# Side-chain swaps in a minibinder against a Tatumella fimbrial subunit

The site on this fimbrial subunit from Tatumella posed a mixed chemical problem. It consisted largely of strands and loops, where a partner had to satisfy backbone hydrogen bonds while accommodating both greasy and polar side chains. Every structure and binding effect described here was predicted by computation, and none was measured.

Target sequence: MQVITLNVAKKRNRAMTLLMLLLSATASAGDYPITVNFSGEYVTETCEIKINGSGSNEAVTLPRLTTAALSNSGGEGGKTGFTVTLAECPGFTSVNLLFSSAYSPADSATGNLLNQTGNEYSRNVQLRIRKEDNSQIVIDDRNTAQQYRIWFANTPVTHQFYVSYFSDNSGPVTAGKVHAIAGITVDYH

Starting minibinder, 66 residues: SLEEQLERALELAHEANRASGPGVRFYFIVLTEPLPPNDKDSPENVKEDEAQARRIRAILRAREAQ

A model of the two together, with the target as the first chain:
Amino acid sequence: MQVITLNVAKKRNRAMTLLMLLLSATASAGDYPITVNFSGEYVTETCEIKINGSGSNEAVTLPRLTTAALSNSGGEGGKTGFTVTLAECPGFTSVNLLFSSAYSPADSATGNLLNQTGNEYSRNVQLRIRKEDNSQIVIDDRNTAQQYRIWFANTPVTHQFYVSYFSDNSGPVTAGKVHAIAGITVDYH
Amino acid sequence: SLEEQLERALELAHEANRASGPGVRFYFIVLTEPLPPNDKDSPENVKEDEAQARRIRAILRAREAQ
Repeated sequence: MQVITLNVAKKRNRAMTLLMLLLSATASAGDYPITVNFSGEYVTETCEIKINGSGSNEAVTLPRLTTAALSNSGGEGGKTGFTVTLAECPGFTSVNLLFSSAYSPADSATGNLLNQTGNEYSRNVQLRIRKEDNSQIVIDDRNTAQQYRIWFANTPVTHQFYVSYFSDNSGPVTAGKVHAIAGITVDYH
Repeated sequence: SLEEQLERALELAHEANRASGPGVRFYFIVLTEPLPPNDKDSPENVKEDEAQARRIRAILRAREAQ
């Protein structure tokens, strides 16, 4: 089999685009009449992601917590664990997991996800994400990203996270639904 | 609705993954539950929330089969 097969058709961040372009550009054409054929896919291997040991996109349900119970817990409550496992990664690599405001906005002052708006939804409550050591993951802040270190290829690595209701102190938390979507970006550098 | 937001999020993640280069993948976690006004939960509210959670997970599983 011959043919240079290059999968360069998608929007990319600049670092990944540069790597892909460097590998693909040199393969697309040579000087006439020489033909350089190799079949290769210079795609940085991506890990499989499992949230709570399940799918790559998942639902995490926080416990029912009354507005009074949230107030009595100091404004952060309903702490709920979830895990994120990266599997089938290449070995000797480091991957960063960033939580983002791609789907639900974030409050840059608190670093939390905002709740959906509307008459049915609780007001003045946010969702805070924490690492296993209880330090906050600030939404959209790469400096708080969780690092995954992969020593051996295909060895799964799991980290524990928590999500909590958070009162933003902008007013009384009102009864209502809490719905938000935390974006996850897996960055292979 | 939450289901509509979820479907939109799945579409946006798919488009972002198609458009981005290898080594960057977009996922999400849906964070849900109502905050009732007192310590009592009505059985109807609990049942309704559980039904919504099941519908959300069904949507997620159907899309993973793609």

Each variant carried one swap in the binder and was compared with the baseline, the best design up to that point.

## 1. Phe28→Pro

Against the target, Phe28→Pro made for an essentially unchanged binder in the prediction. Proline removed an aromatic ring and a backbone hydrogen-bond donor from the binder's strand. Neither design could be placed reliably on the target, so the tie said little about this position. Phe28 stayed.

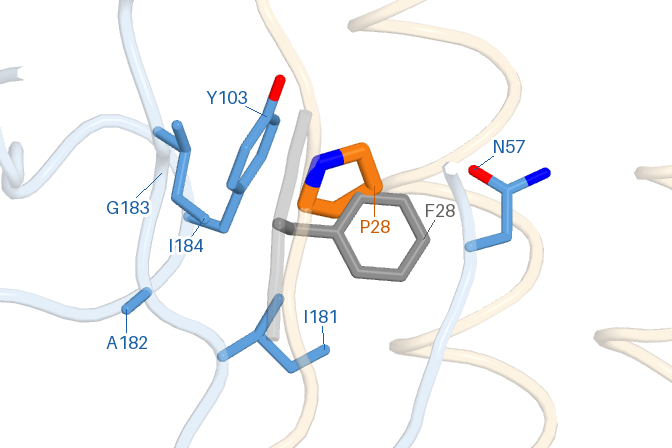
Phe28→Pro, with the old side chain gray, the new one orange, and target residues including Asn57, Tyr103 and Ile181 blue. Throughout, dashed lines are the polar contacts of just the one model drawn; only those that persist from model to model count as bonds in the text.

## 2. Ala9→Thr

In the computational screen, Ala9→Thr was predicted to weaken binding. Neither design had a dependable pose, so contacts offered no explanation. Threonine branches close to the backbone and may have suited the binder's first helix less well than alanine, which was kept.

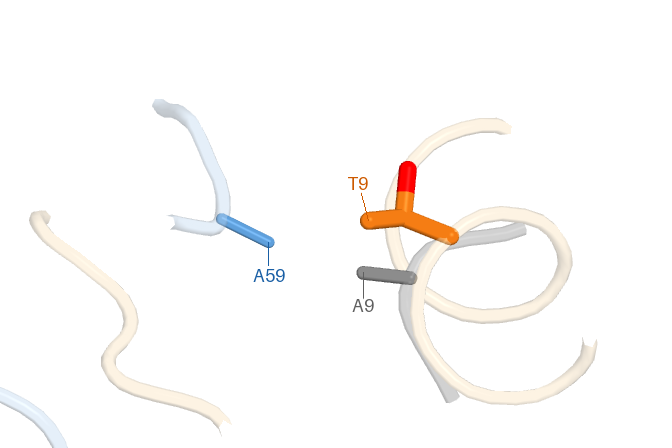
Ala9→Thr near target Ala59, with the old binder laid onto the new pose.

## 3. Leu12→Phe

Leu12→Phe read as a probable gain in predicted affinity. The previously unplaced binder now took a defined position, with Phe12 of its first helix resting against target Tyr103. Contact between the aromatic side chains plausibly helped settle the helix. This variant became the baseline.

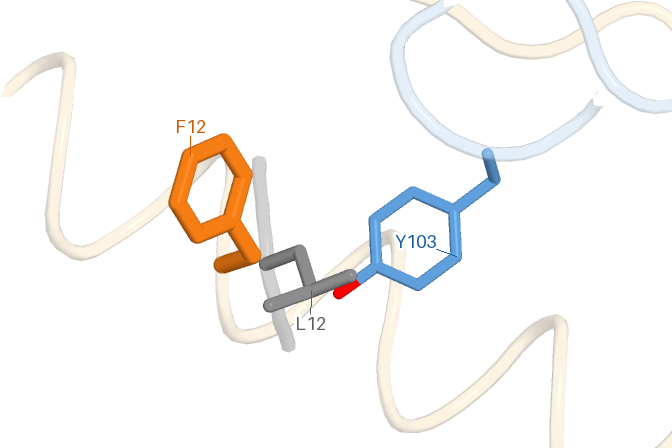
Leu12→Phe beside target Tyr103.

## 4. Pro22→Tyr

The Pro22→Tyr variant was predicted to bind the target far worse. Proline, in a binder loop, had only grazed target Thr46 and Tyr188, yet with tyrosine no reliable pose remained. Proline's value may have lain in restricting the shape of the loop, and it was retained.

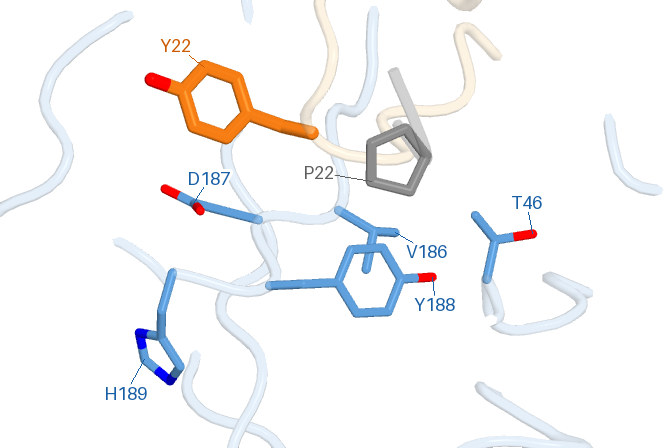
Pro22→Tyr laid onto the earlier pose, near target Thr46, Val186 and Tyr188.

## 5. Phe28→Tyr

Carrying Phe28→Tyr, the binder was expected to attach less firmly. The strand's phenylalanine had lightly touched target Glu58, Ile181 and Ala182, whereas the variant's placement was uncertain. The added hydroxyl may have lacked room or a polar partner. Proline's earlier tie had come when there was no settled pose to lose. The baseline stood.

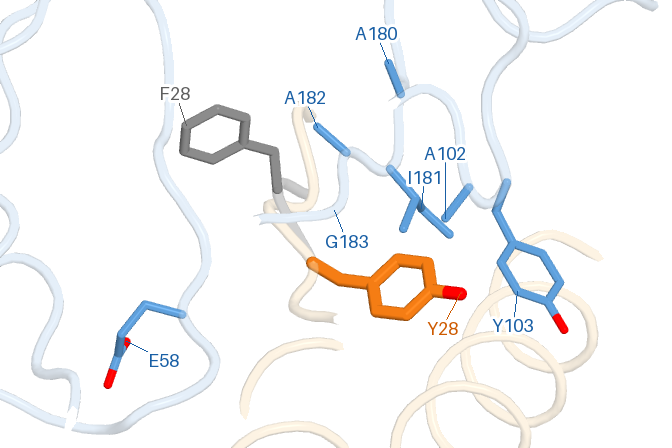
Phe28→Tyr laid onto the earlier pose, near target Glu58, Tyr103, Ile181 and Ala182.

## 6. Ala9→Leu

With Ala9→Leu, the complex was predicted to form less readily. Alanine in the first helix had sat against target Tyr103, and leucine left the binder without a clear position. Since threonine had also lost, and leucine generally suits helices, limited space seemed the likeliest shared cause. Ala9 remained.

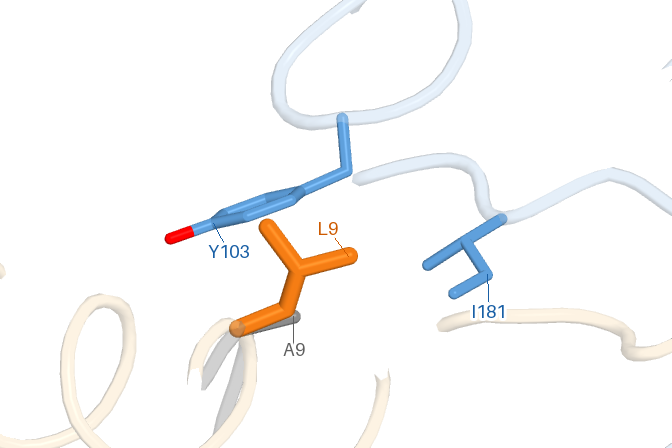
Ala9→Leu laid onto the earlier pose, beside target Tyr103 and Ile181.

## 7. Lys40→Asn

Lys40→Asn made for a worse binder in the model. This loop lysine had no consistent contact with the target, and the variant could not be placed with confidence. The contacts did not explain the loss, and the swap was dropped.

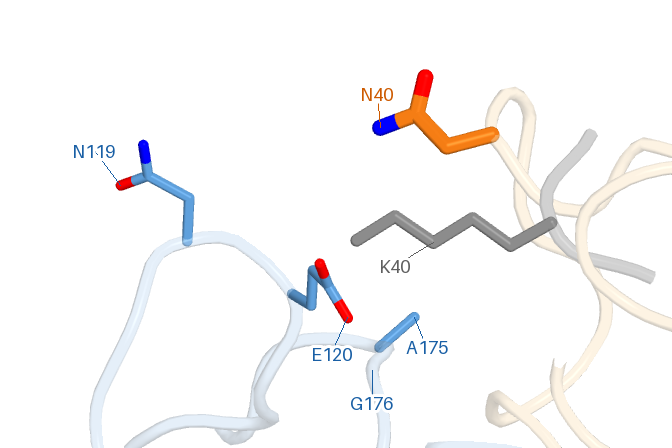
Lys40→Asn with target Asn119, Glu120, Ala175 and Gly176.

## 8. Ile29→Trp

The screen predicted that Ile29→Trp would weaken binding greatly. Isoleucine on the binder's strand had brushed target Glu58, Val60, Ala180 and Ile181. With tryptophan the defined pose disappeared, suggesting that its large, rigid rings did not fit between the target's strands. The baseline was unchanged.

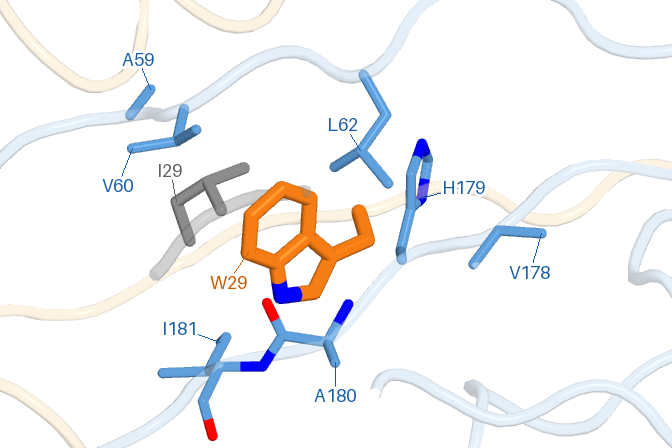
Ile29→Trp laid onto the earlier pose, near target Val60, Leu62, Ala180 and Ile181.

## 9. Pro34→Arg

Pro34→Arg came out as a probable large gain in computed affinity. Proline had made no lasting target contact from this strand position. Arginine lay against target Arg64 and Lys177, despite sharing their positive charge.

Elsewhere, binder Phe26, Phe28 and Leu31 gained contacts with target Thr185, Asn57 and Val60, respectively. Binder Arg8 lost a backbone hydrogen bond to target Tyr103, and binder Leu10 left target Asn57. Removing proline may have let the whole strand seat better, though this could not be separated from arginine's own contribution. The swap joined Phe12 in the baseline.

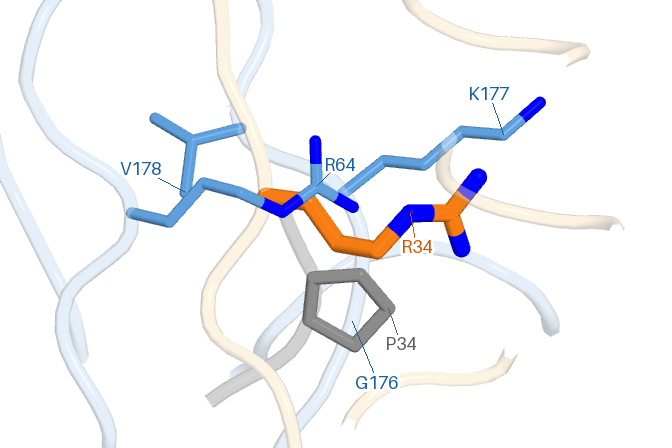
Pro34→Arg with target Arg64, Gly176, Lys177 and Val178.

## 10. Leu2→Phe

The Leu2→Phe variant was predicted to bind about as well as the baseline. Leucine, near the start of the first helix, had touched target His179, and phenylalanine also reached target Ala180 and Ile181. Other contacts came and went, and the broader coverage brought no net advantage. Leu2 stayed.

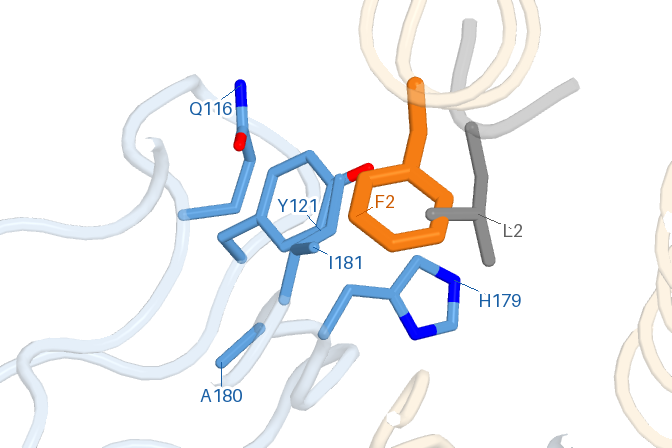
Leu2→Phe near target His179, Ala180 and Ile181.

## 11. Leu35→Ile

Carrying Leu35→Ile, the binder was expected to attach about as firmly. Both strand residues contacted target Val125, Tyr165 and Val178 and bonded to the backbone of target Gly176. Isoleucine traded target Leu65 for Thr66, Thr67 and Ala175. Either isomer apparently filled this hydrophobic patch, and leucine was kept.

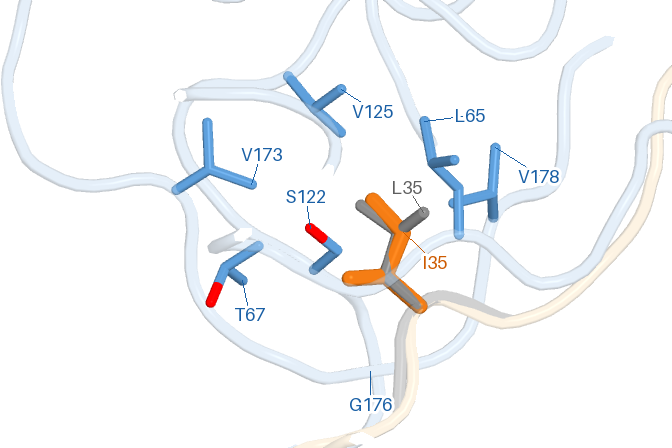
Leu35→Ile among target Leu65, Thr67, Val125 and Val178.

## 12. Ile29→Met

After Ile29→Met, the modelled complex formed about as readily. In this baseline, isoleucine nestled against target Ile51, Val60, Phe82 and Ala182. Methionine kept all but Ile51, along with the backbone hydrogen bond to Ala182. Its flexible chain presumably adapted where tryptophan could not, but the swap was not carried forward.

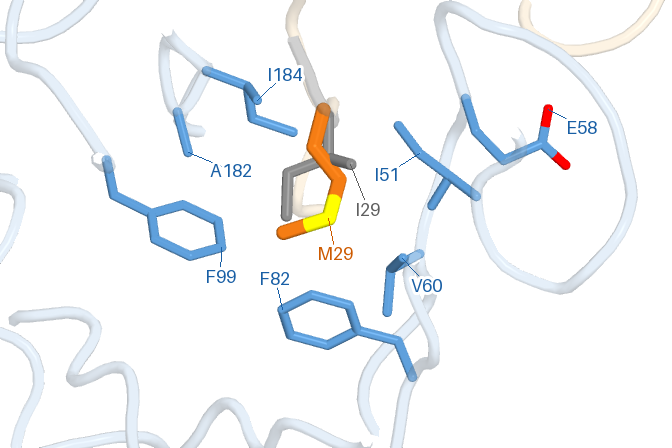
Ile29→Met among target Ile51, Val60, Phe82 and Ala182.

## 13. Asp49→Glu

Against the target, Asp49→Glu made for a worse predicted binder. Aspartate on the second helix had formed a salt bridge with target Arg64, while glutamate only skimmed target Arg64, Lys177 and His179. The charge was the same, so the extra methylene probably moved the carboxylate out of position. Asp49 was retained.

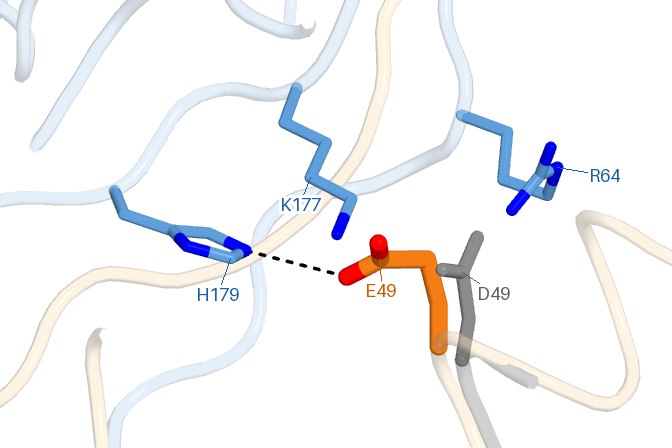
Asp49→Glu with target Arg64, Lys177 and His179.

## 14. Gln52→Tyr

In the screen, Gln52→Tyr was predicted to leave binding essentially unchanged. Glutamine on the second helix had hydrogen-bonded to target His179, and tyrosine leaned against that residue instead. Ring contact may have roughly compensated for the lost bond. The baseline stood.

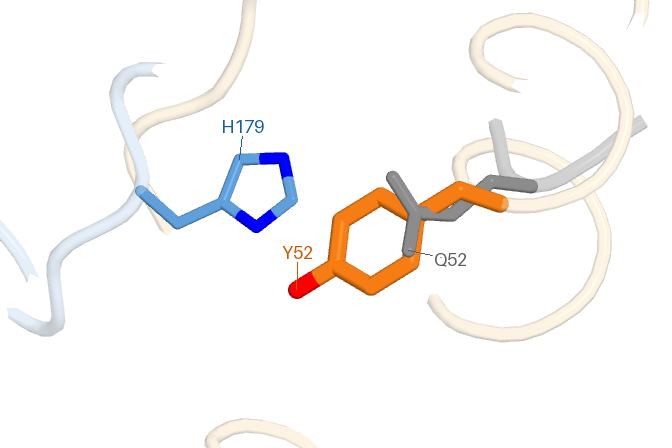
Gln52→Tyr beside target His179.

## 15. Ile29→Leu

Ile29→Leu looked like a gain in modelled affinity. Leucine kept the contacts with target Ile51, Val60 and Phe82 and added target Glu58 and Ala59. It no longer pressed against target Ala182, although their backbone hydrogen bond survived. Moving the branch outward by one carbon may have matched the pocket better than isoleucine or unbranched methionine did, without tryptophan's bulk.

Among other shifts, binder Gln5 replaced binder Gln52 in hydrogen-bonding to target His179, and binder Thr32 gained a bond to the backbone of target Val178. This variant became the baseline.

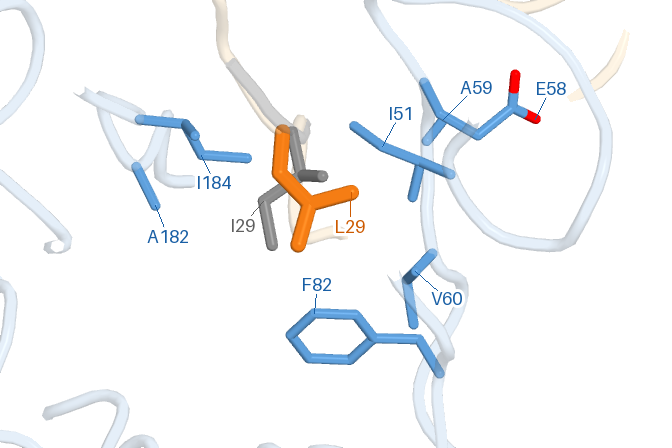
Ile29→Leu among target Ile51, Glu58, Ala59, Val60 and Phe82.

## 16. Leu60→His

The Leu60→His variant bound far worse in the prediction. Leucine on the second helix had covered target Asn57, Glu58 and Ala59, whereas histidine reached only Glu58. Binder Gln5 also lost its hydrogen bonds to target Gln116 and His179. A flat, polar ring was probably a poorer cover for this stretch, and Leu60 stayed.

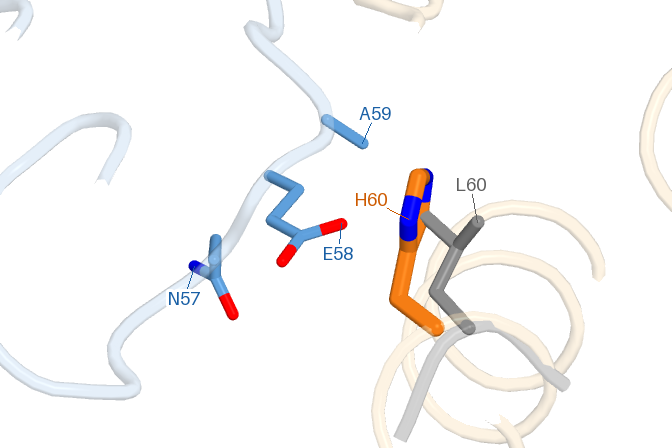
Leu60→His against target Asn57, Glu58 and Ala59.

## 17. Val46→Asp

Carrying Val46→Asp, the binder was expected to attach much less firmly. Valine on the second helix had rested against target Arg64, and aspartate formed a salt bridge with it. That arginine already had acidic partners in the binder, so another may not have repaid the cost of shedding water and losing nonpolar contact. The swap was dropped.

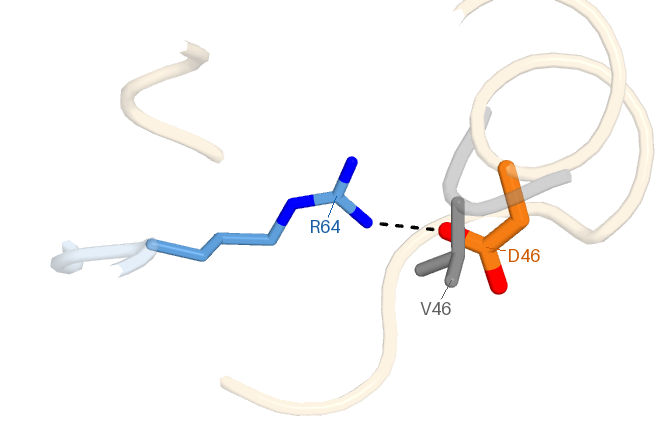
Val46→Asp beside target Arg64.

## 18. Thr32→Arg

With Thr32→Arg, the complex was predicted to form about as readily. This strand position exchanged a hydrogen bond to the backbone of target Val178 for one to target Thr61. Its main-chain pairing with target Val60 and Leu62 persisted and perhaps mattered more than the side chain. Thr32 was kept.

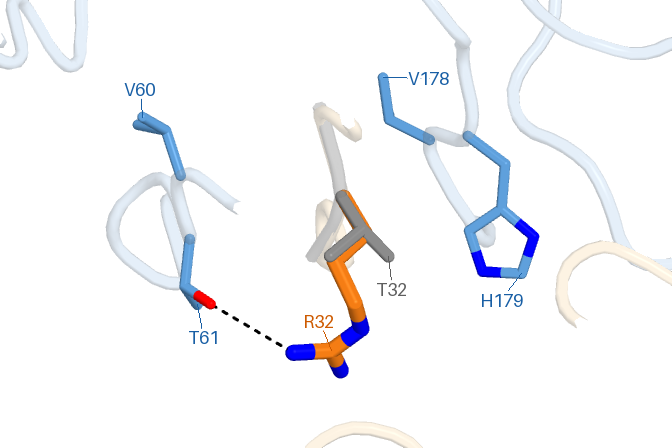
Thr32→Arg with target Val60, Thr61, Val178 and His179.

## The best design and what the target favored

The best design carried Leu12→Phe, Pro34→Arg and Ile29→Leu. It ranked far above the start in predicted binding, and its interface was modelled with confidence.

Final sequence: SLEEQLERALEFAHEANRASGPGVRFYFLVLTERLPPNDKDSPENVKEDEAQARRIRAILRAREAQ

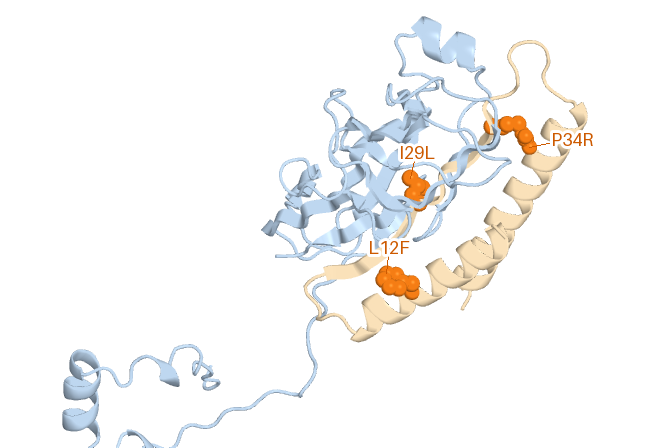
The final complex, with the target pale blue, the binder pale orange and the side chains that differ from the start as orange spheres.

The predictions favored a binder strand hydrogen-bonded to the target's backbone on both sides, along Glu58 to Leu62 and Gly176 to Tyr188. From that strand, binder Tyr27, Leu29, Leu31 and Leu35 met hydrophobic target residues. Position 29 did best with leucine, while position 35 accepted leucine or isoleucine. Position 34 did far better with arginine than with proline.

Around the strand, target Tyr103 was best served by a small alanine at binder position 9 and phenylalanines at 12 and 28. Target Arg64 paired with binder Glu33, Asp41 and Asp49, with nonpolar Val46 alongside, and binder Leu60 covered target Asn57 to Ala59. Binder positions 2, 32 and 52 tolerated the alternatives tried.

The predictions argued against larger residues at binder position 9, tyrosine at 28, tryptophan at 29, a longer acid at 49, and the polar replacements tried at 46 and 60. They also favored keeping the binder's loop residues Pro22 and Lys40, however little these touched the target.